Editing a minibinder against NDUFAF3

The target was NADH dehydrogenase [ubiquinone] 1 alpha subcomplex assembly factor 3 (NDUFAF3), from the canis group, and the sequence used may cover only one domain. The site took in its extended N-terminal segment, a nearby stretch of strands and loops, and one face of a helix. The starting design was a 79-residue minibinder. No experimental measurements were used, and all structures and binding effects here are computational predictions.

Target sequence: MDVTPIIYANQNVITGYGKGKFFINDNIYLGSHIIFPNKIISYLNLNISNLENIIELLDETLDIVLIGTGKDHIFLPNEVKDNFLKRGFNLEHMSTGAVCRTYNILLYEGRNVCAALISL

Starting binder sequence: MRKIRIVKVSKLDISLEELLELLKEALKYVKEESGENRLYPAEVGTYIVLFSKEDNKLYVVIFSPDNKVLANVVVEIED

The two are predicted to dock like this:
């Protein structure tokens, strides 16, 4: 049984994280980022207290918005989740590592997914 | 060969024997990396496999050719 690495030419796949950076299709991105299948936005001051500011950057066609809260999962206030929902966005939150894994799964399933990643 | 232990099964629609073969191949591919966690999308036989290693755990998701999840497991790796 052979293992053959895949590189996806037309979509942003998260291939690593840690030490304050992300690997996306093996390219290095320093600090916090918002990852879409077809674009990447640097957002170095992204944190729990300013998450709602990303709503203006979101594509209205997104199926789901994933929030990576850093090394550990941090619960978001219901008010924050409600504000995303009022703007038409379904929000999930988990640790940044879990989001990196979940984003790739949803991308592979053909979902229109976004990952807003607080770096760790 | 490194010792592995399955610690979580969220889904498993392939045989345990086939899963263990895929894990055995995945461990050969996973290189030593200092302080960074890597996610390895790869073709393994007819499967598309997402491997990711974080600390001493390997997160594995296996897709059918039509993008259905066949397995979602976590294993611990012991030296």
């Amino acid at each position: 049984m052979d293992v053959t690495p895949i590189i996806y030419a037309n979509q942003n796949v998260i291939t690593g994280y840690g030490k304050g950076k992300f690997f996306i299709n093996d390219n290095i991105y320093l600090g916090s980022h918002i990852i879409f299948p077809n674009k990447i936005i640097s957002y170095l001051n992204l944190n729990i207290s300013n998450l709602e500011n990303i709503i203006e950057l979101l594509d209205e066609t997104l199926d789901i918005v994933l929030i990576g809260t850093g090394k550990d999962h941090i619960f978001l206030p219901n008010e924050v989740k409600d504000n995303f929902l009022k703007r038409g966005f379904n929000l999930e939150h988990m640790s940044t590592g879990a989001v990196c894994r979940t984003y790739n799964i949803l991308l592979y399933e053909g979902r229109n997914v976004c990952a807003a990643l607080i770096s760790l | 060969m490194r010792k592995i232990r399955i610690v979580k099964v969220s889904k498993l629609d392939i045989s345990l024997e086939e899963l263990l073969e895929l894990l055995k191949e995945a461990l050969k591919y996973v290189k030593e990396e200092s302080g960074e966690n890597r996610l390895y999308p790869a073709e393994v036989g007819t499967y598309i496999v997402l491997f990711s290693k974080e600390d001493n755990k390997l997160y594995v998701v296996i897709f059918s050719p039509d993008n259905k999840v066949l397995a979602n497991v976590v294993v611990e790796i012991e030296d």

In the starting model, the binder's first helix lay against target M1 and V3. Its second strand made backbone hydrogen bonds to target T4, I6, T15 and Y17, and its third and fourth strands faced the target helix from R101 to Y108. Each step edited the best design so far and was compared with it.

1. For E36->D with R38->K, the predicted outcome was a loss of affinity. Binder E36, in a loop, had packed against target K19 and F23 and formed a salt bridge with K21. Binder R38, on the second strand, had touched target F23, formed a salt bridge with D26 and hydrogen-bonded to the backbone of T15. The variant could not be placed reliably on the target, so its contacts were unknown. Both edits preserved charge, but aspartate is shorter than glutamate, and lysine lacks arginine's broad hydrogen-bonding head. Reach and geometry may therefore have mattered, though the two effects could not be separated. The pair was dropped.

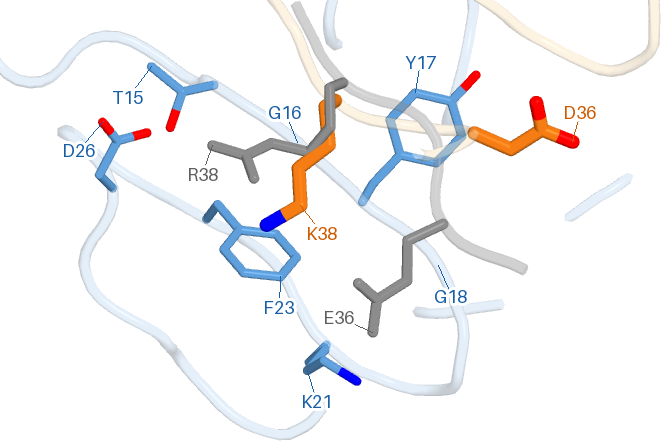
Binder E36->D and R38->K, with the variant overlaid on the earlier pose, near target T15, Y17, K21, F23 and D26 (old side chains gray, new ones orange, target residues blue). These views use one predicted model apiece and draw its polar contacts as dashes; the text goes by what most predictions agree on, which may be fewer bonds.

2. The model said that I48->L with V61->L greatly weakened the interface. Binder I48, on the third strand, had rested against target I6 and Y108, and V61, on the fourth, against target I105. Again the variant's pose was too uncertain to read. Leucine is also hydrophobic, but it branches farther from the backbone and favors strands less than isoleucine or valine. A poorer fit or a less stable sheet was a possible cause, with neither edit singled out. Both were discarded.

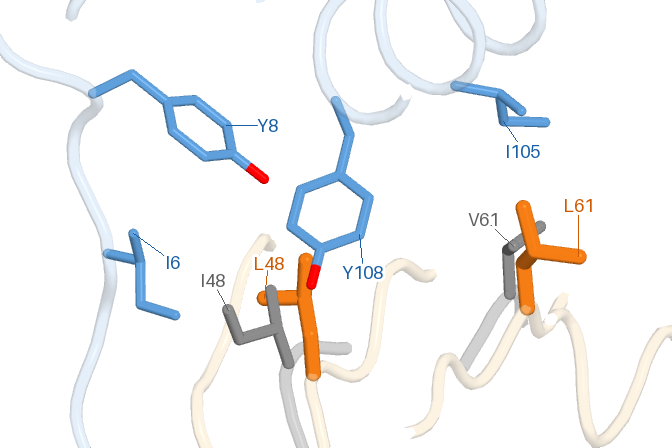
Binder I48->L and V61->L beside target I6, Y8, I105 and Y108.

3. The binder was altered by P41->I, and its predicted grip on the target tightened greatly. Position 41, on the second strand, kept its backbone hydrogen bonding with target I6, while the new side chain packed against target I6 and Y8. Elsewhere, binder S52 stopped packing against target R101. Proline has no backbone NH and fits poorly in a regular strand, whereas isoleucine suits one and offers a larger hydrophobic surface. Either property could have helped. The edit was carried forward.

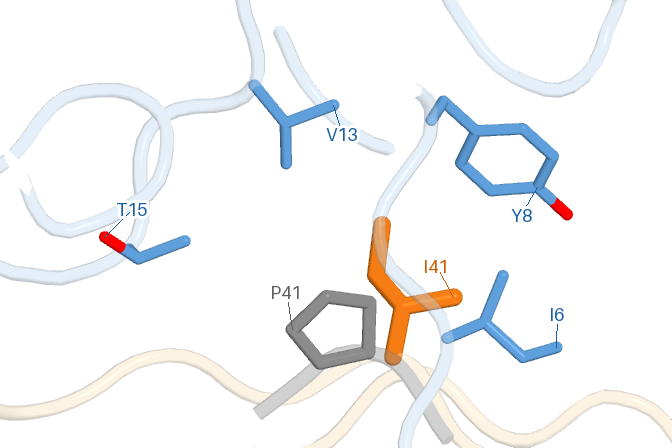
Binder P41->I among target I6, Y8, V13 and T15.

4. After G35->E, the modelled interface was plausibly less stable. Binder G35, in the loop before the second strand, had made a backbone hydrogen bond with target K19, but the glutamate found no lasting partner. The bond from binder S34 to K19 also disappeared, as did the packing of binder I48 against target I6. Glycine can adopt backbone angles that strain other residues, and the loop may have needed that freedom. G35 was retained.

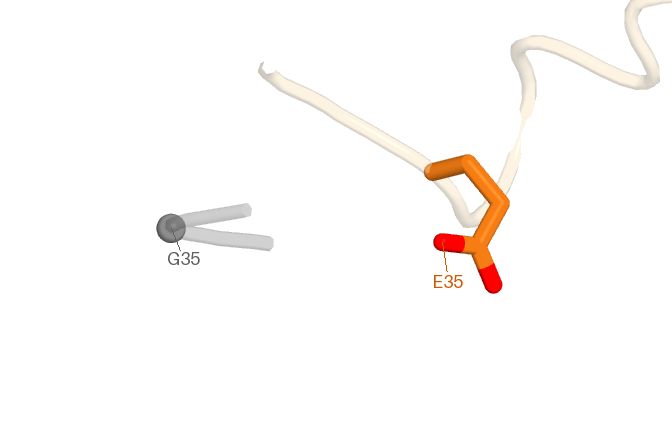
Binder G35->E, with the old binder overlaid on the new pose and no target residue near enough to be drawn.

5. Y29->F, placed in the best design so far, shifted predicted binding unfavorably. This position in the first helix packed against target V3 and P5 with either ring. The variant even added a contact from binder E25 to target V3 and a backbone hydrogen bond from binder G45 to target D2. The contacts thus did not explain the cost of removing the hydroxyl. The tyrosine stayed.

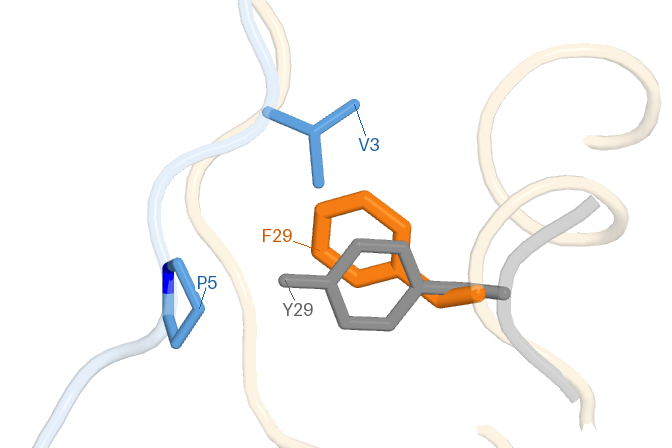
Binder Y29->F next to target V3 and P5.

6. For N67->K, the predicted outcome was a gain of affinity. Binder N67, in a loop after the fourth strand, had packed against target Y108 and hydrogen-bonded to it. The lysine kept the packing and directed its hydrogen bond to the Y108 backbone. That residue lies near the C-terminal end of the target helix, where exposed carbonyls tend to welcome a positive charge, so a long, basic side chain may have been a better match. K67 joined I41 in the best design so far.

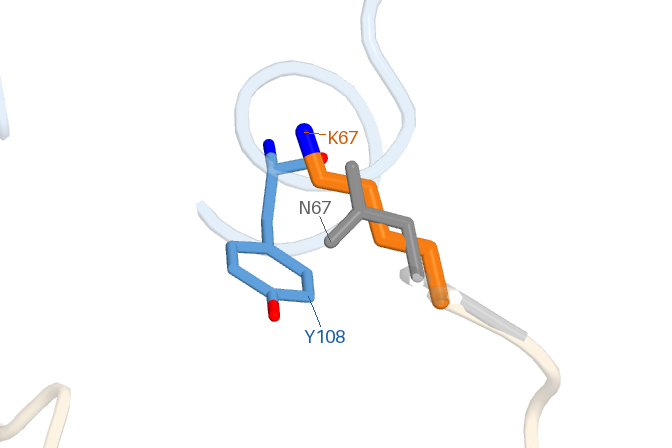
Binder N67->K next to target Y108.

7. The model said that G35->E, now tested with K67 present, weakened the interface. In this background the binder's glycine only brushed target Y17, G18 and K19, and the glutamate only brushed K19. Binder E36 gained packing against target K21, but the backbone hydrogen bond from binder S34 to target K19 vanished again. The repeat suggested that glycine mattered more for the loop's shape than for its own contacts. The edit was not kept.

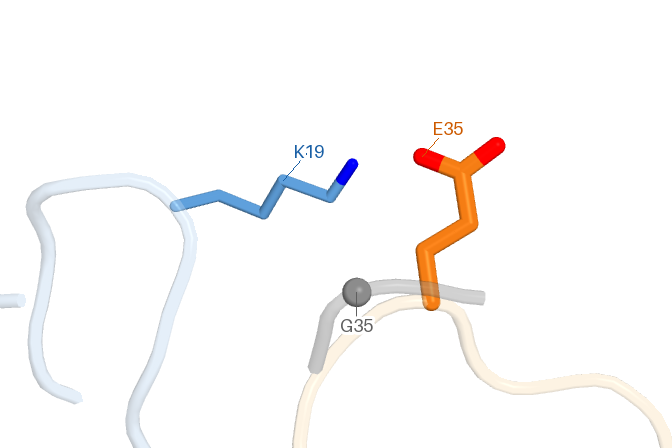
Binder G35->E near target K19.

8. The binder was altered by F63->L, and its predicted grip loosened. On the fourth strand, F63 had covered target Y108 and E109, while leucine reached only Y108. Contacts from binder Y29 to target P5 and from binder I48 to target I6 were also lost. A broad aromatic ring probably filled the space against the helix better than the smaller aliphatic side chain. F63 remained.

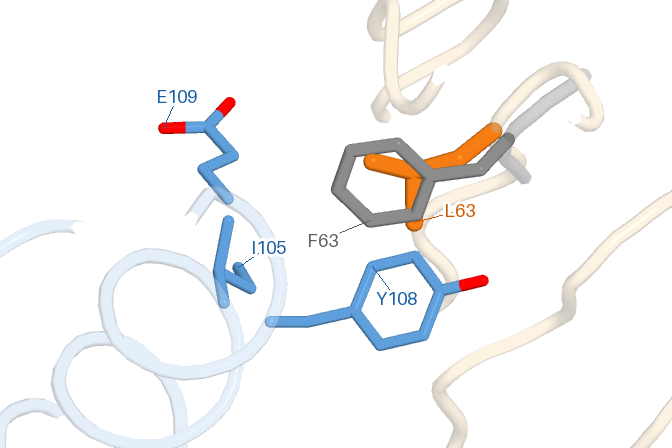
Binder F63->L facing target I105, Y108 and E109.

9. After E33->K with V44->I, the modelled interface was plausibly more stable. Binder loop position 33 had no persistent target contact with either charge. Position 44, on the second strand, packed against target M1 and V3 both before and after. Elsewhere, binder L22, Y29 and E36 lost their packing against target M1, P5 and K19, respectively, so the contacts gave no clear account of the gain. Isoleucine might have filled the hydrophobic patch more fully, or the charge reversal might have acted indirectly, but neither edit was tested alone. Both were carried forward.

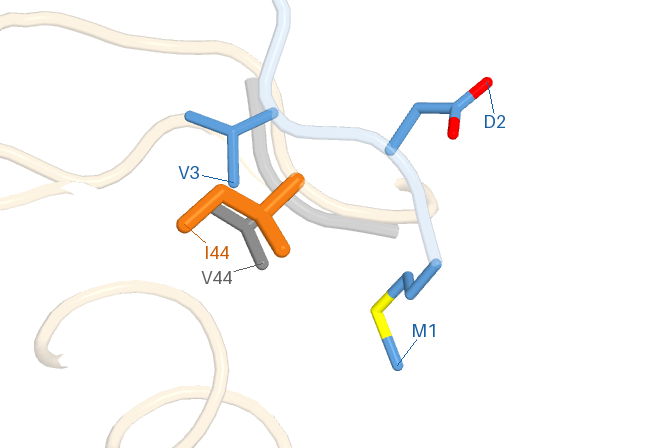
Binder V44->I beside target M1, D2 and V3.

10. F63->Y, placed in the best design so far, left predicted binding about where it was. The tyrosine kept the packing against target Y108 and E109 and added a hydrogen bond to E109, while binder L50 gained contact with target Y108. The new bond may only have repaid the cost of taking polar groups out of water. Together with step 8, this suggested that the ring was the useful feature. The edit was not adopted.

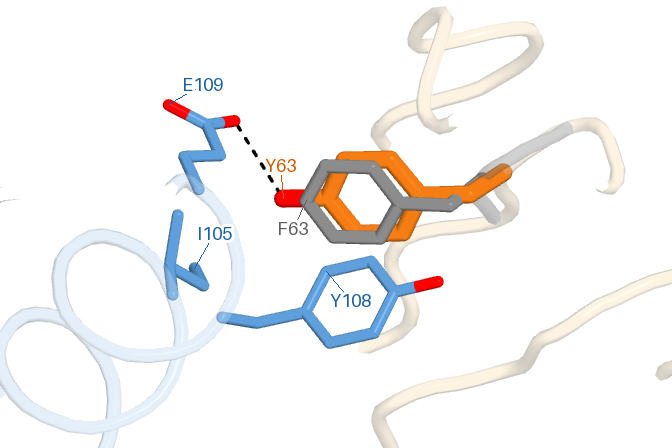
Binder F63->Y facing target I105, Y108 and E109.

11. For I48->V, the predicted outcome was essentially no change in affinity. The smaller side chain still reached target I6 and Y108, and binder E43 picked up a contact with I6. Valine shares isoleucine's branching next to the backbone, which may explain why the third strand tolerated it. That reading fitted step 2, although the leucine there had not been tested alone. I48 was kept.

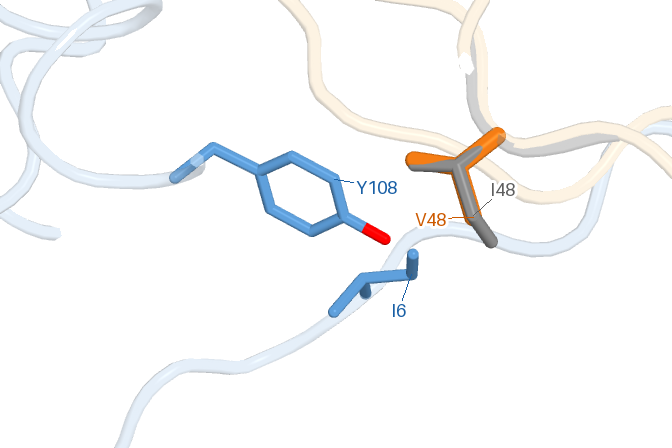
Binder I48->V with target I6 and Y108.

12. The model said that E43->Q left the interface largely intact. This residue on the binder's second strand hydrogen-bonded to target T4 through its backbone, and glutamine did the same. Because the bond did not involve the side chain, the charge apparently contributed little. The best design so far was unchanged.

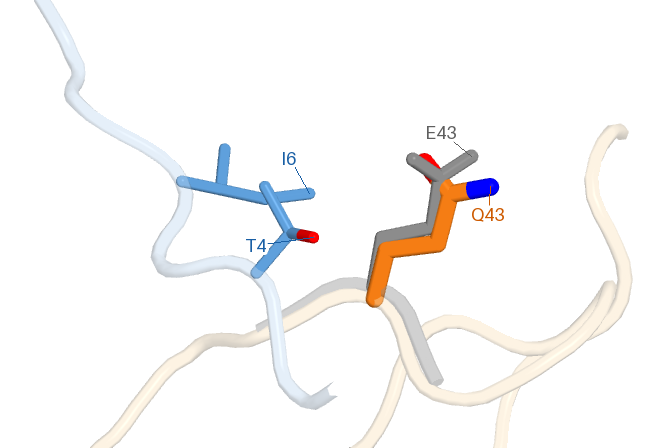
Binder E43->Q alongside target T4 and I6.

13. The binder was altered by E25->A, and its predicted grip stayed much as it was. Binder E25, in the first helix, had packed against target M1, whereas alanine only grazed M1 and V3. The contact with the tip of the target chain was probably worth little, or alanine's preference for helices offset its loss. The edit was set aside.

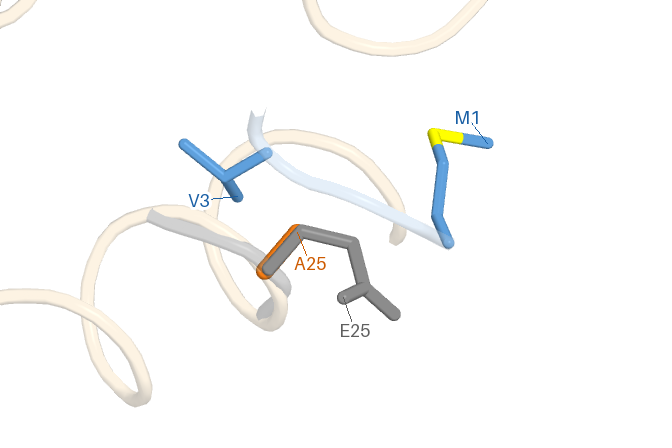
Binder E25->A near target M1 and V3.

14. After E25->A with K31->P, the modelled interface was plausibly as stable as before. The alanine again made only glancing contact with target M1 and V3. Binder loop position 31 did not engage the target consistently as lysine or proline, and the loop seemed to accept the stiffer residue. Binder E36 gained packing against target K21, and binder S34 lost its bond to target K19. That loss carried no evident net cost here, so it was unlikely to be the whole explanation for steps 4 and 7. Neither edit was kept.

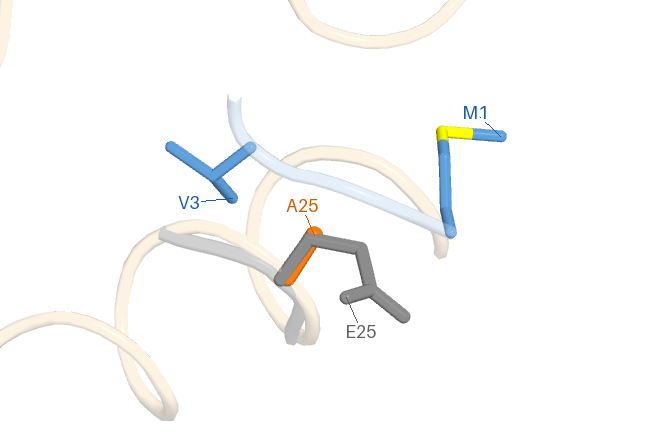
Binder E25->A, from the variant that also carried K31->P, near target M1 and V3.

15. E25->A and E43->Q, placed together in the best design so far, left predicted binding roughly where it was. Binder A25 lightly touched target M1 and V3, and Q43 preserved the backbone pairing with target T4. Removing both negative charges thus revealed no effect that the single edits had hidden. The pair was not adopted.

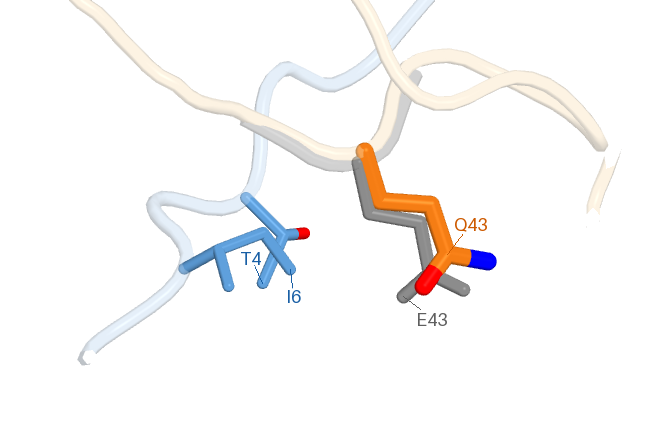
Binder E43->Q, from the variant that also carried E25->A, alongside target T4 and I6.

16. For S52->F with K67->R, the predicted outcome was a large loss of affinity. Binder S52, on the third strand, had scarcely reached target R101, and the phenylalanine packed against it. Binder R67 reproduced the lysine's packing and hydrogen bond to the backbone of target Y108. Binder L22, Y29 and E36 also regained their contacts with target M1, P5 and K19, so the contacts did not explain the loss. The bulky ring may have crowded R101, which binder L39, E54 and Y59 already engaged, but the arginine could not be cleared of a part. Both edits were dropped.

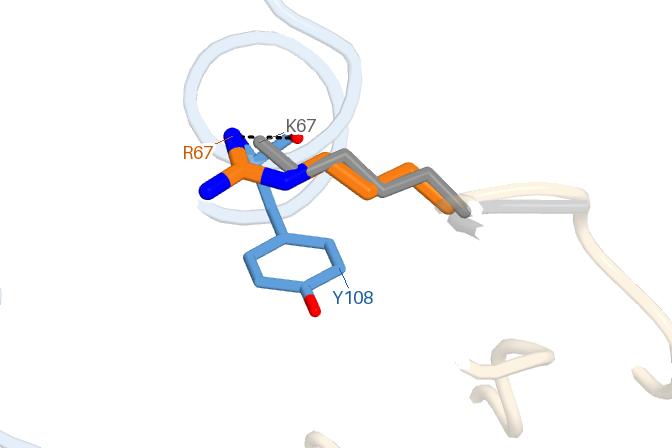
Binder K67->R, from the variant that also carried S52->F, next to target Y108.

The best design overall came from step 9 and carried E33->K, P41->I, V44->I and N67->K. It was predicted to bind far better than the starting design, and its interface was modelled with confidence.

Final binder sequence: MRKIRIVKVSKLDISLEELLELLKEALKYVKEKSGENRLYIAEIGTYIVLFSKEDNKLYVVIFSPDKKVLANVVVEIED

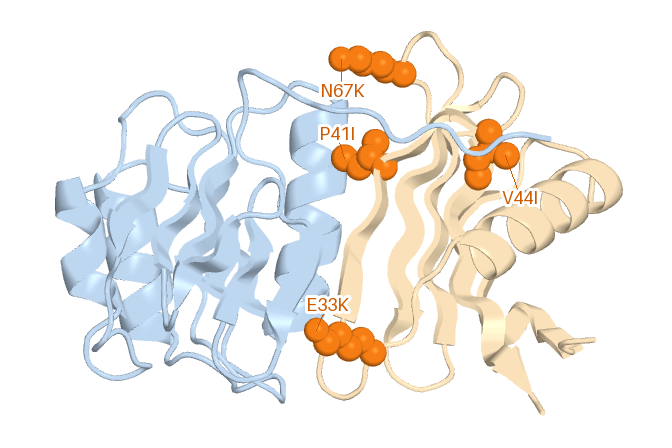
The whole final complex, with the target in pale blue, the binder in pale orange and the side chains that differ from the start as orange spheres.

Against this target, the predictions favored a binder strand that paired through its backbone with target T4, I6, T15 and Y17. The clearest single gain came from a hydrophobic, strand-forming isoleucine in place of proline at binder position 41, against target I6. Binder Y29 and I44 covered the hydrophobic start of the target chain, although the benefit of I44 was seen only together with K33. Binder L39, never varied, packed between the target strand and target C100 and R101.

Along the target helix, the predictions favored isoleucine or valine at binder position 48, an aromatic ring at 63 against target Y108 and E109, and lysine at 67 reaching the Y108 backbone. Binder L50 and V61 covered target I105, while binder R38 and E54 formed salt bridges with target D26 and R101. Binder positions 25, 31 and 43 tolerated the changes tried.

The single edits to avoid, by these predictions, were glutamate for glycine at binder position 35, phenylalanine at 29 and leucine at 63. The disfavored pairs were D36 with K38, L48 with L61, and F52 with R67. Preserving charge or hydrophobicity did not guarantee that predicted binding would hold, and added contacts did not guarantee that it would improve.